Side-chain replacements in a nanobody against a Rubrobacteraceae antibiotic biosynthesis monooxygenase

Target, antibiotic biosynthesis monooxygenase: MIAIFNSLPVKAGCEDEVVERFSGSRGNVQGFPGFVSMEVLKSEGEVLVITRWESREAFDGWVGSEEFKKAHSRGGAAELMSGRPKMSTFEVALERGPDGR

Starting nanobody, numbered sequentially along the chain: QVQLVESGGGMVQPGGSLRLSCAASGFTFSDYYMSWVRRAPGKGPEWVSVITESGGGASYADSVEGRFTISRDNAKNTLYLQMNSLKPEDTALYYCARDYSILFSFLDYWGQGTQVTVSS

Predicted starting complex, target first:
């Protein structure tokens, strides 16, 4: 399982507007094979989007999807950023849930 | 400083092929997604394709899918676009661009472009 972190430095006061762009079916990734989870986190001046995938191949399949094409071709989010986004990829080495995993 | 230098453009007849190259320098090429963007005469920029940092995943605009293939050679810091079955509507100035985010297009640097002209 891998985790993909997208760190979005956002202009002060734009955090909620950036978060809204991941709401609803427009940015809907949850139906794709090998998708595990998506979290959108916010703090002052930052939005962090975390996705988890069963494998790198599953994530690469999402990049080839129609939903990705729609999201990637729209544009417009750059005006809400205060700097350059950063993407980082991690292998999930340990996971613990409420059931004692 | 980031530099992106496109080459391989030219004049070709409909149905022909071209291979574009983009030489990258001034950054760690293998850490970034890369995109091709084109600007047709009298039109705004149109996203063409994106490739993941490893080259394992790629996506294409509907207008070019099945005809164009994006690839990269991380050892040579070079991005490629193989363009087959070219049509007059593919006539444009083609740019390679560094893409920071896969969730939406965020192109912060691109080159001067290479001209592709498809005419009978």
């Amino acid at each position: 399982m891998i985790a993909i972190f997208n760190s979005l430095p956002v202009k002060a006061g734009c955090e909620d507007e950036v978060v809204e762009r991941f709401s609803g079916s427009r940015g809907n990734v949850q139906g794709f094979p090998g998708f595990v989870s998506m979290e959108v986190l916010k703090s002052e001046g930052e939005v962090l989007v975390i996705t988890r995938w069963e494998s790198r191949e599953a994530f690469d399949g999402w990049v080839g999807s129609e939903e990705f094409k729609k999201a990637h071709s729209r544009g417009g989010a750059a005006e809400l950023m205060s700097g350059r986004p950063k993407m980082s990829t991690f292998e999930v080495a340990l996971e613990r849930g409420p059931d004692g995993r | 400083q980031v530099q992106l230098v496109e080459s391989g453009g030219g004049m070709v007849q409909p149905g022909g092929s071209l291979r574009l190259s983009c030489a990258a320098s001034g950054f760690t090429f293998s850490d970034y997604y890369m995109s091709w963007v084109r600007r047709a005469p009298g039109k705004g920029p149109e996203w063409v394709s994106v490739i993941t940092e490893s080259g394992g995943g790629a996506s294409y605009a509907d207008s070019v899918e099945g005809r164009f293939t994006i690839s990269r050679d991380n050892a040579k810091n070079t991005l490629y676009l193989q363009m087959n079955s070219l049509k007059p509507e593919d006539t444009a100035l083609y740019y390679c661009a560094r893409d920071y985010s896969i969730l939406f297009s965020f192109l912060d640097y691109w080159g001067q472009g290479t001209q592709v002209t498809v005419s009978s």

All structures and binding outcomes were computed from models of the complex, not measured.

The first variant was p.Tyr33Phe + p.Ile102Phe, and recognition of the target was predicted to improve. The starting nanobody could not be placed reliably, but now Phe33 in CDR1 lay against target Phe59, Val63 and Met87, and Phe102 in CDR3 against target Ile4, Phe59, Phe68 and Met87. Phenyl rings plausibly suited this nonpolar patch, although neither replacement could be credited alone. This variant became the incumbent, the design on which further replacements were made.

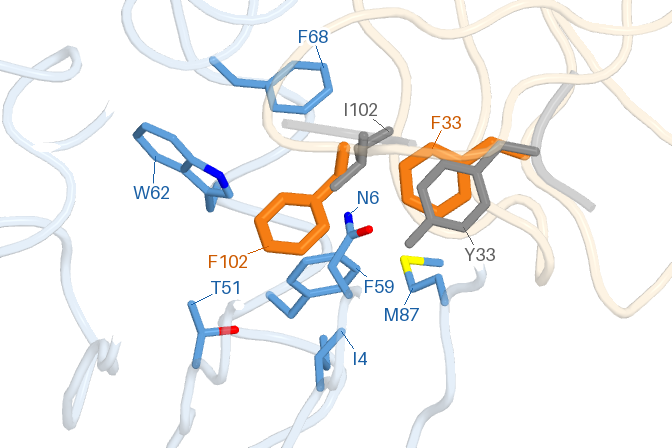
The replacements p.Tyr33Phe + p.Ile102Phe, old side chains gray and new ones orange, with target residues including Ile4, Phe59, Phe68 and Met87 in blue. The close-ups each come from a single predicted structure, whose polar contacts are dashed; only those that persist from model to model count as bonds in the text.

With p.Gly57Val + p.Asp99Arg, predicted binding became far weaker. Gly57 in CDR2 had grazed target Asp60 and Val63, while Asp99 in CDR3 had hydrogen-bonded to target His72. No dependable pose remained, perhaps because of the added bulk, the reversed charge or both.

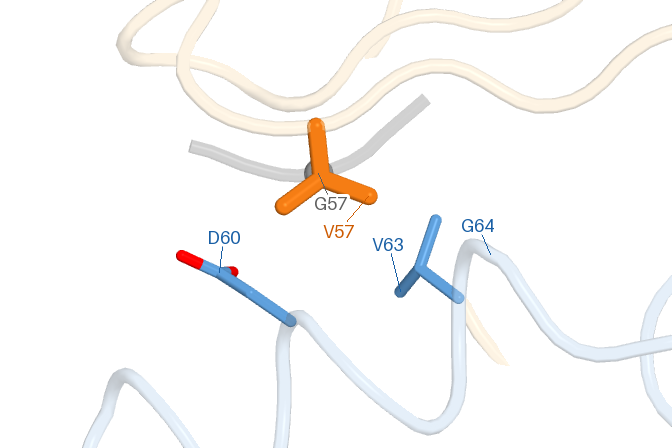
The replacement p.Gly57Val beside target Asp60, Val63 and Gly64.

In brief, the prediction for p.Ser35Tyr + p.Asp108Gln was far worse. Ser35 in CDR1 had made no consistent target contact, whereas Asp108 in CDR3 had formed a salt bridge with target Arg84. The variant could not be placed reliably. Glutamine lacks the charge for that bridge, but tyrosine might also have crowded the nanobody's own structure.

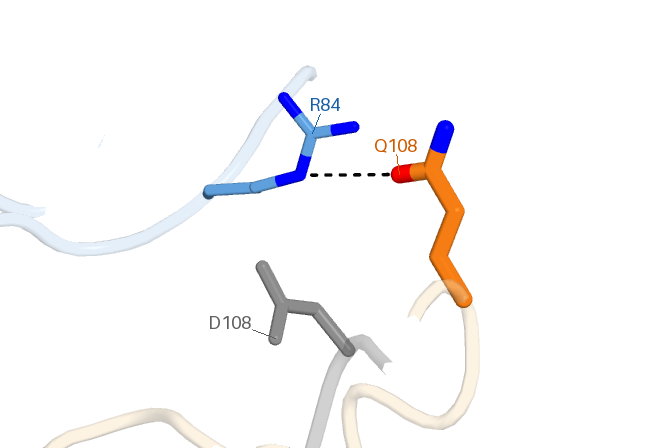
The replacement p.Asp108Gln beside target Arg84.

Under p.Leu103Ser + p.Phe104Leu, recognition was expected to continue essentially unaltered. In CDR3, Leu103 had touched target Phe22 and Val49, and serine kept only Phe22. Leu104 met target Leu8, Phe22 and Ala77, as phenylalanine had. Smaller side chains seemed tolerable here, but they were not carried forward.

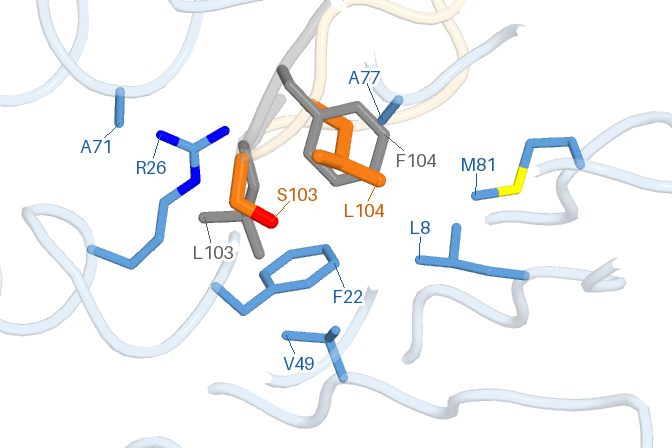
The replacements p.Leu103Ser + p.Phe104Leu near target Leu8, Phe22, Val49 and Ala77.

In the model, p.Ser59Ile made binding far weaker. Ser59 in CDR2 had rested against target Phe68, and with isoleucine no convincing complex formed. A hydrophobic residue can look attractive beside an aromatic ring, but there was probably too little room for a branched one.

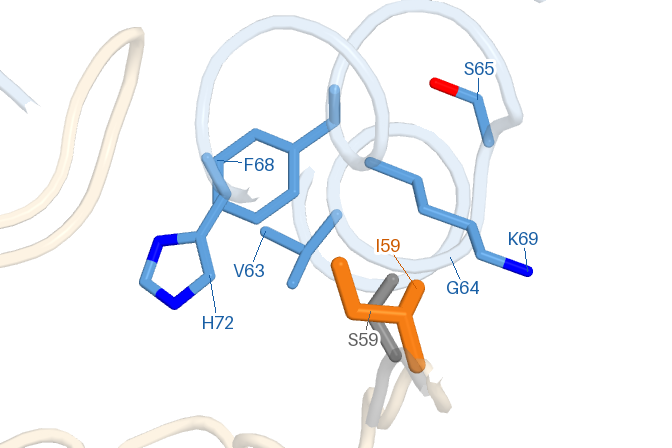
The replacement p.Ser59Ile near target Val63, Phe68 and Lys69.

In a word, the forecast for p.Ser101Gln + p.Phe106Tyr was neutral. In CDR3, Ser101 had hydrogen-bonded to target Asn6 and made a backbone hydrogen bond with target His72. Glutamine gave up Asn6, bonded to His72 and leaned on both it and target Phe68. Tyr106 preserved the packing against target Ala78, Met81, Arg84 and Pro85. Elsewhere, binder Tyr100 gained a hydrogen bond while binder Asp99 and Tyr109 lost theirs, so the changes may have cancelled. The incumbent stood.

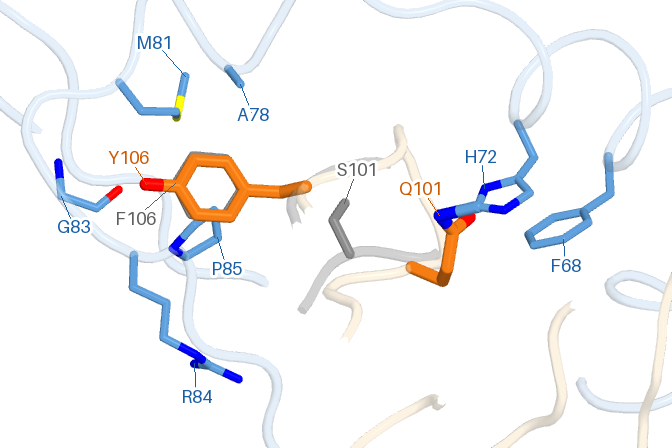
The replacements p.Ser101Gln + p.Phe106Tyr near target Phe68, His72, Met81 and Arg84.

For p.Ser59Trp + p.Ser105Asn, recognition was predicted to deteriorate sharply. Binder Ser59 had contacted target Phe68, and Ser105 in CDR3 had lain against target His72, their backbones hydrogen-bonded. The pose became uncertain, and either larger side chain could have obstructed a close approach.

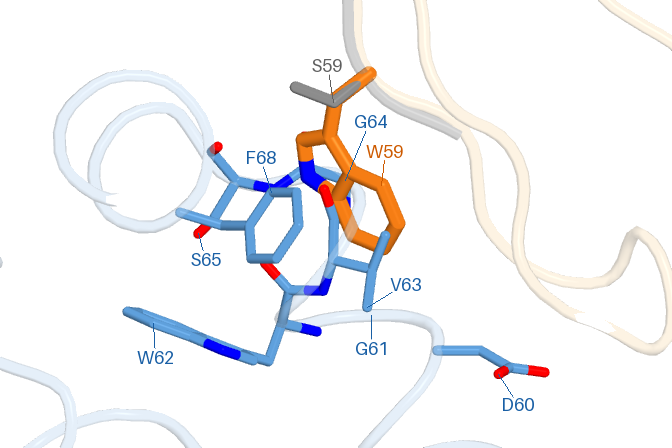
The replacement p.Ser59Trp, laid onto the incumbent's pose, near target Val63, Gly64 and Phe68.

On the prediction for p.Leu103Met + p.Ser105Gly, binding was little different. Binder Met103 kept target Phe22 and exchanged Val49 for Val29, Met38 and Trp62. Binder Gly105 lost serine's packing against target His72 but retained the backbone hydrogen bond, which requires no side chain. Neither replacement was kept.

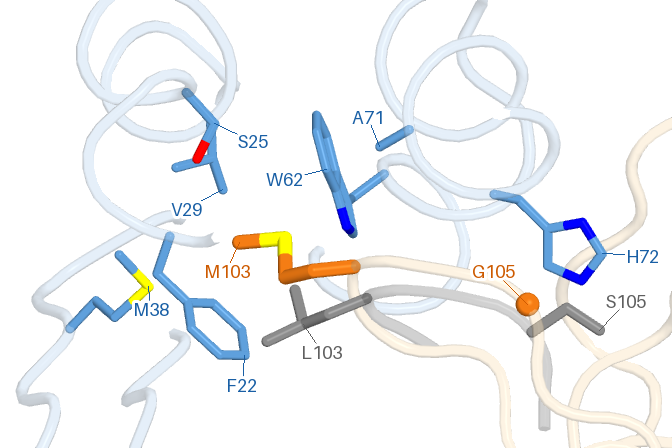
The replacements p.Leu103Met + p.Ser105Gly near target Phe22, Met38, Trp62 and His72.

The computed verdict on p.Ala58His was neutral. Like alanine, histidine at this CDR2 position only brushed target Val63 and Gly64, suggesting that the side chain contributed little to the interface. The incumbent kept alanine.

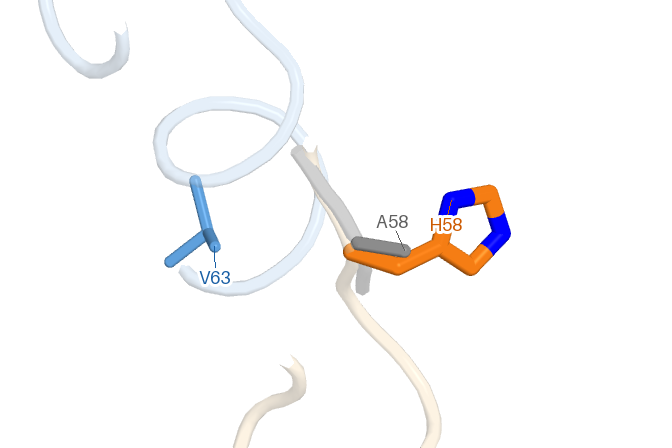
The replacement p.Ala58His beside target Val63.

With p.Glu53Ser + p.Ser59Gly, recognition was expected to deteriorate. Glu53 in CDR2 had formed a salt bridge with target Arg56, and binder Ser59 had touched target Phe68. The variant had no reliable pose, which could have reflected the lost charge, the lost packing or glycine's flexibility.

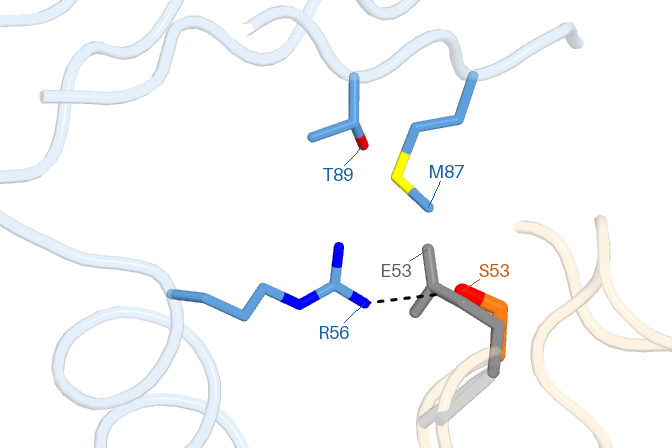
The replacement p.Glu53Ser near target Arg56, Met87 and Thr89.

As modelled, p.Thr52Trp + p.Phe102Tyr made binding far weaker. Thr52 in CDR2 had sat against target Val63, and binder Phe102 among target Ile4, Phe59, Phe68 and Met87. No trustworthy placement emerged. Tryptophan may have been too large, or the tyrosine hydroxyl costly to bury in nonpolar surroundings.

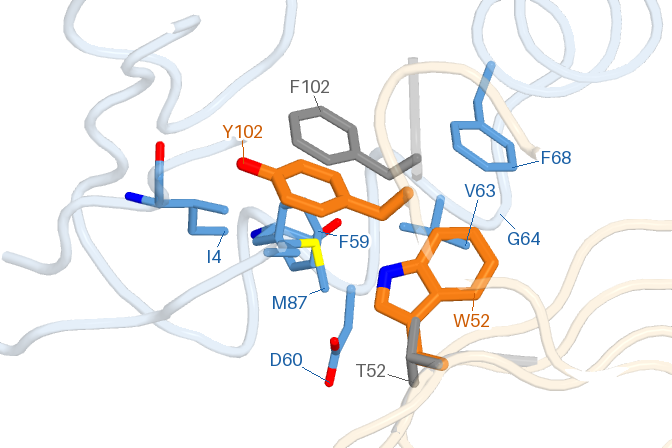
The replacements p.Thr52Trp + p.Phe102Tyr, laid onto the incumbent's pose, near target Ile4, Phe59, Val63 and Met87.

Summed up in a word, the prediction for p.Val50Ser was worse. Val50 in CDR2 had packed against target Phe68 and His72, and serine left the pose unresolved. A smaller, polar side chain probably covered those residues less well.

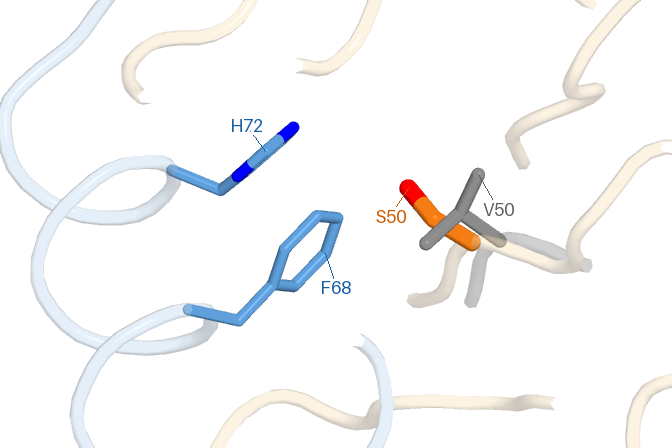
The replacement p.Val50Ser beside target Phe68 and His72.

Under p.Glu53Pro + p.Ala58Lys, predicted recognition continued much as before. Binder Pro53 gave up the salt bridge to target Arg56 and merely skimmed target Met87, while binder Lys58, like alanine, hardly reached target Val63 and Gly64. The bridge thus appeared dispensable, which cast suspicion on glycine in p.Glu53Ser + p.Ser59Gly without isolating it. The incumbent remained.

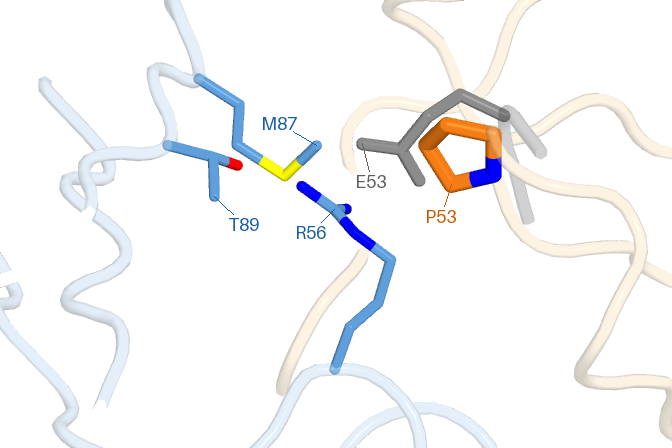
The replacement p.Glu53Pro near target Arg56, Met87 and Thr89.

By the model's estimate, p.Ser59Met made binding weaker. Where serine had touched target Phe68, methionine gave no settled complex. The penalty was smaller than with isoleucine, perhaps because an unbranched, flexible chain adapts better to a tight space.

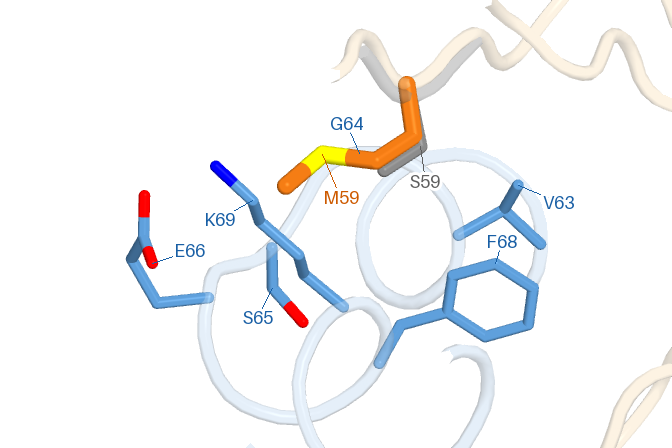
The replacement p.Ser59Met near target Ser65, Phe68 and Lys69.

The word for p.Phe102Val, as predicted, was neutral. Valine lost target Ile4, kept Phe59, Phe68 and Met87, and added Trp62. A ring therefore seemed unnecessary at binder position 102, hinting that p.Tyr33Phe had mattered more in the first variant. The incumbent retained Phe102.

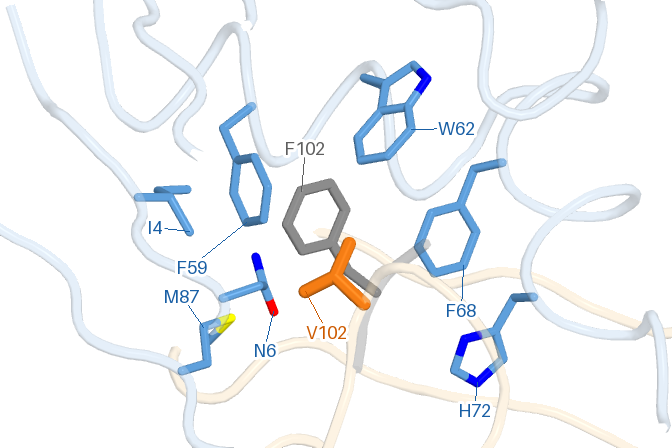
The replacement p.Phe102Val among target Phe59, Trp62, Phe68 and Met87.

With p.Ser59Trp alone, recognition was predicted to deteriorate severely. Serine's contact with target Phe68 again gave way to an uncertain pose. Tryptophan thus sufficed for the loss without p.Ser105Asn, consistent with a cramped site.

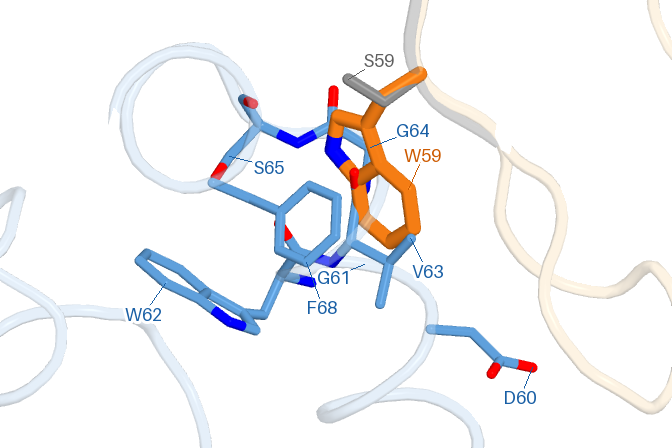
The replacement p.Ser59Trp, laid onto the incumbent's pose, beside target Trp62, Val63, Ser65 and Phe68.

On the prediction for p.Leu103Phe, binding became stronger. Phenylalanine kept leucine's contacts with target Phe22 and Val49 and extended to Met38, Thr51 and Trp62. Neighbouring binder Phe102 gained packing against target Asn6 and Trp62 and a backbone hydrogen bond with target His72. The broad, rigid ring probably filled this largely hydrophobic pocket more completely than leucine or methionine had. This variant became the incumbent.

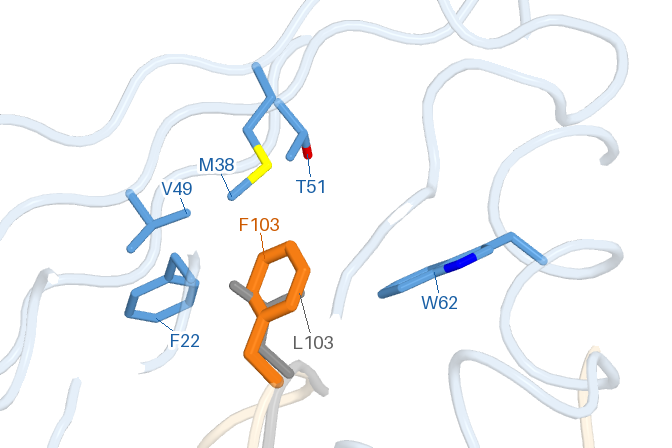
The replacement p.Leu103Phe among target Phe22, Met38, Val49, Thr51 and Trp62.

In short, the forecast for p.Tyr100Leu was far better. Leucine in CDR3 kept tyrosine's backbone hydrogen bond with target Asn6 and its packing against target Arg84 and Pro85. Binder Phe102 gained a backbone hydrogen bond with target Asn6, while binder Ser101 lost its own with target His72. The loop may have seated more comfortably, but these contacts did not explain so large a gain. The replacement was carried forward.

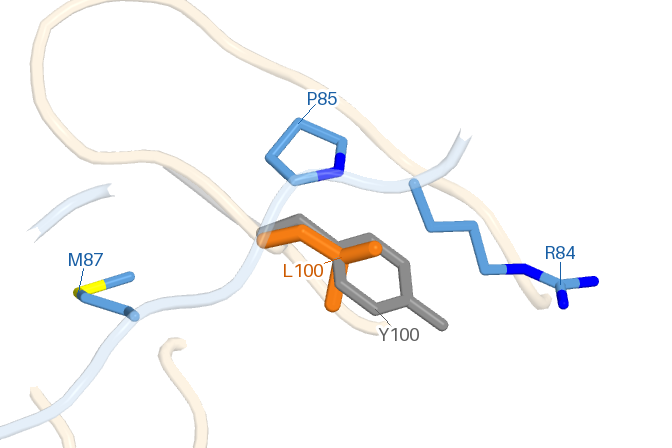
The replacement p.Tyr100Leu near target Arg84, Pro85 and Met87.

The best design overall combined p.Tyr33Phe + p.Tyr100Leu + p.Ile102Phe + p.Leu103Phe. It was predicted to bind far better than the starting nanobody, with moderate confidence in its interface.

Final sequence: QVQLVESGGGMVQPGGSLRLSCAASGFTFSDYFMSWVRRAPGKGPEWVSVITESGGGASYADSVEGRFTISRDNAKNTLYLQMNSLKPEDTALYYCARDLSFFFSFLDYWGQGTQVTVSS

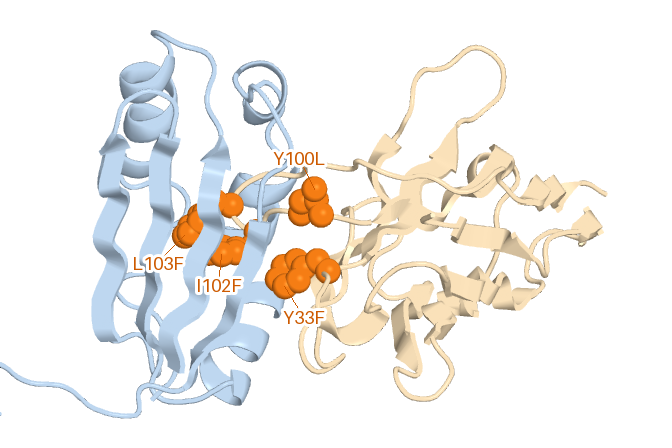
The whole final complex, with the target pale blue, the binder pale orange and the side chains that differ from the start as orange spheres.

The predictions favored a hydrophobic core supplied by CDR1 and CDR3. Binder Phe33 and Phe102 covered the patch around target Phe59 and Met87, although valine also served at 102. Phenylalanine did best at binder position 103, among target Phe22, Met38 and Trp62, and leucine far outdid tyrosine at 100. Binder Val50, Phe104 and Phe106 extended the nonpolar surface. Around this core, the favored design held target Asn6 and His72 through CDR3 hydrogen bonds, many involving backbone, and paired binder Asp108 with target Arg84. Binder positions 53 and 58 appeared permissive.

The predictions also favored keeping serine at binder position 59, where every larger residue tried fared worse, and avoiding serine at 50. Added bulk at binder positions 35, 52 and 57, tyrosine at 102, and removal of the aspartates at 99 and 108 all warranted caution, though each was tried only alongside another replacement.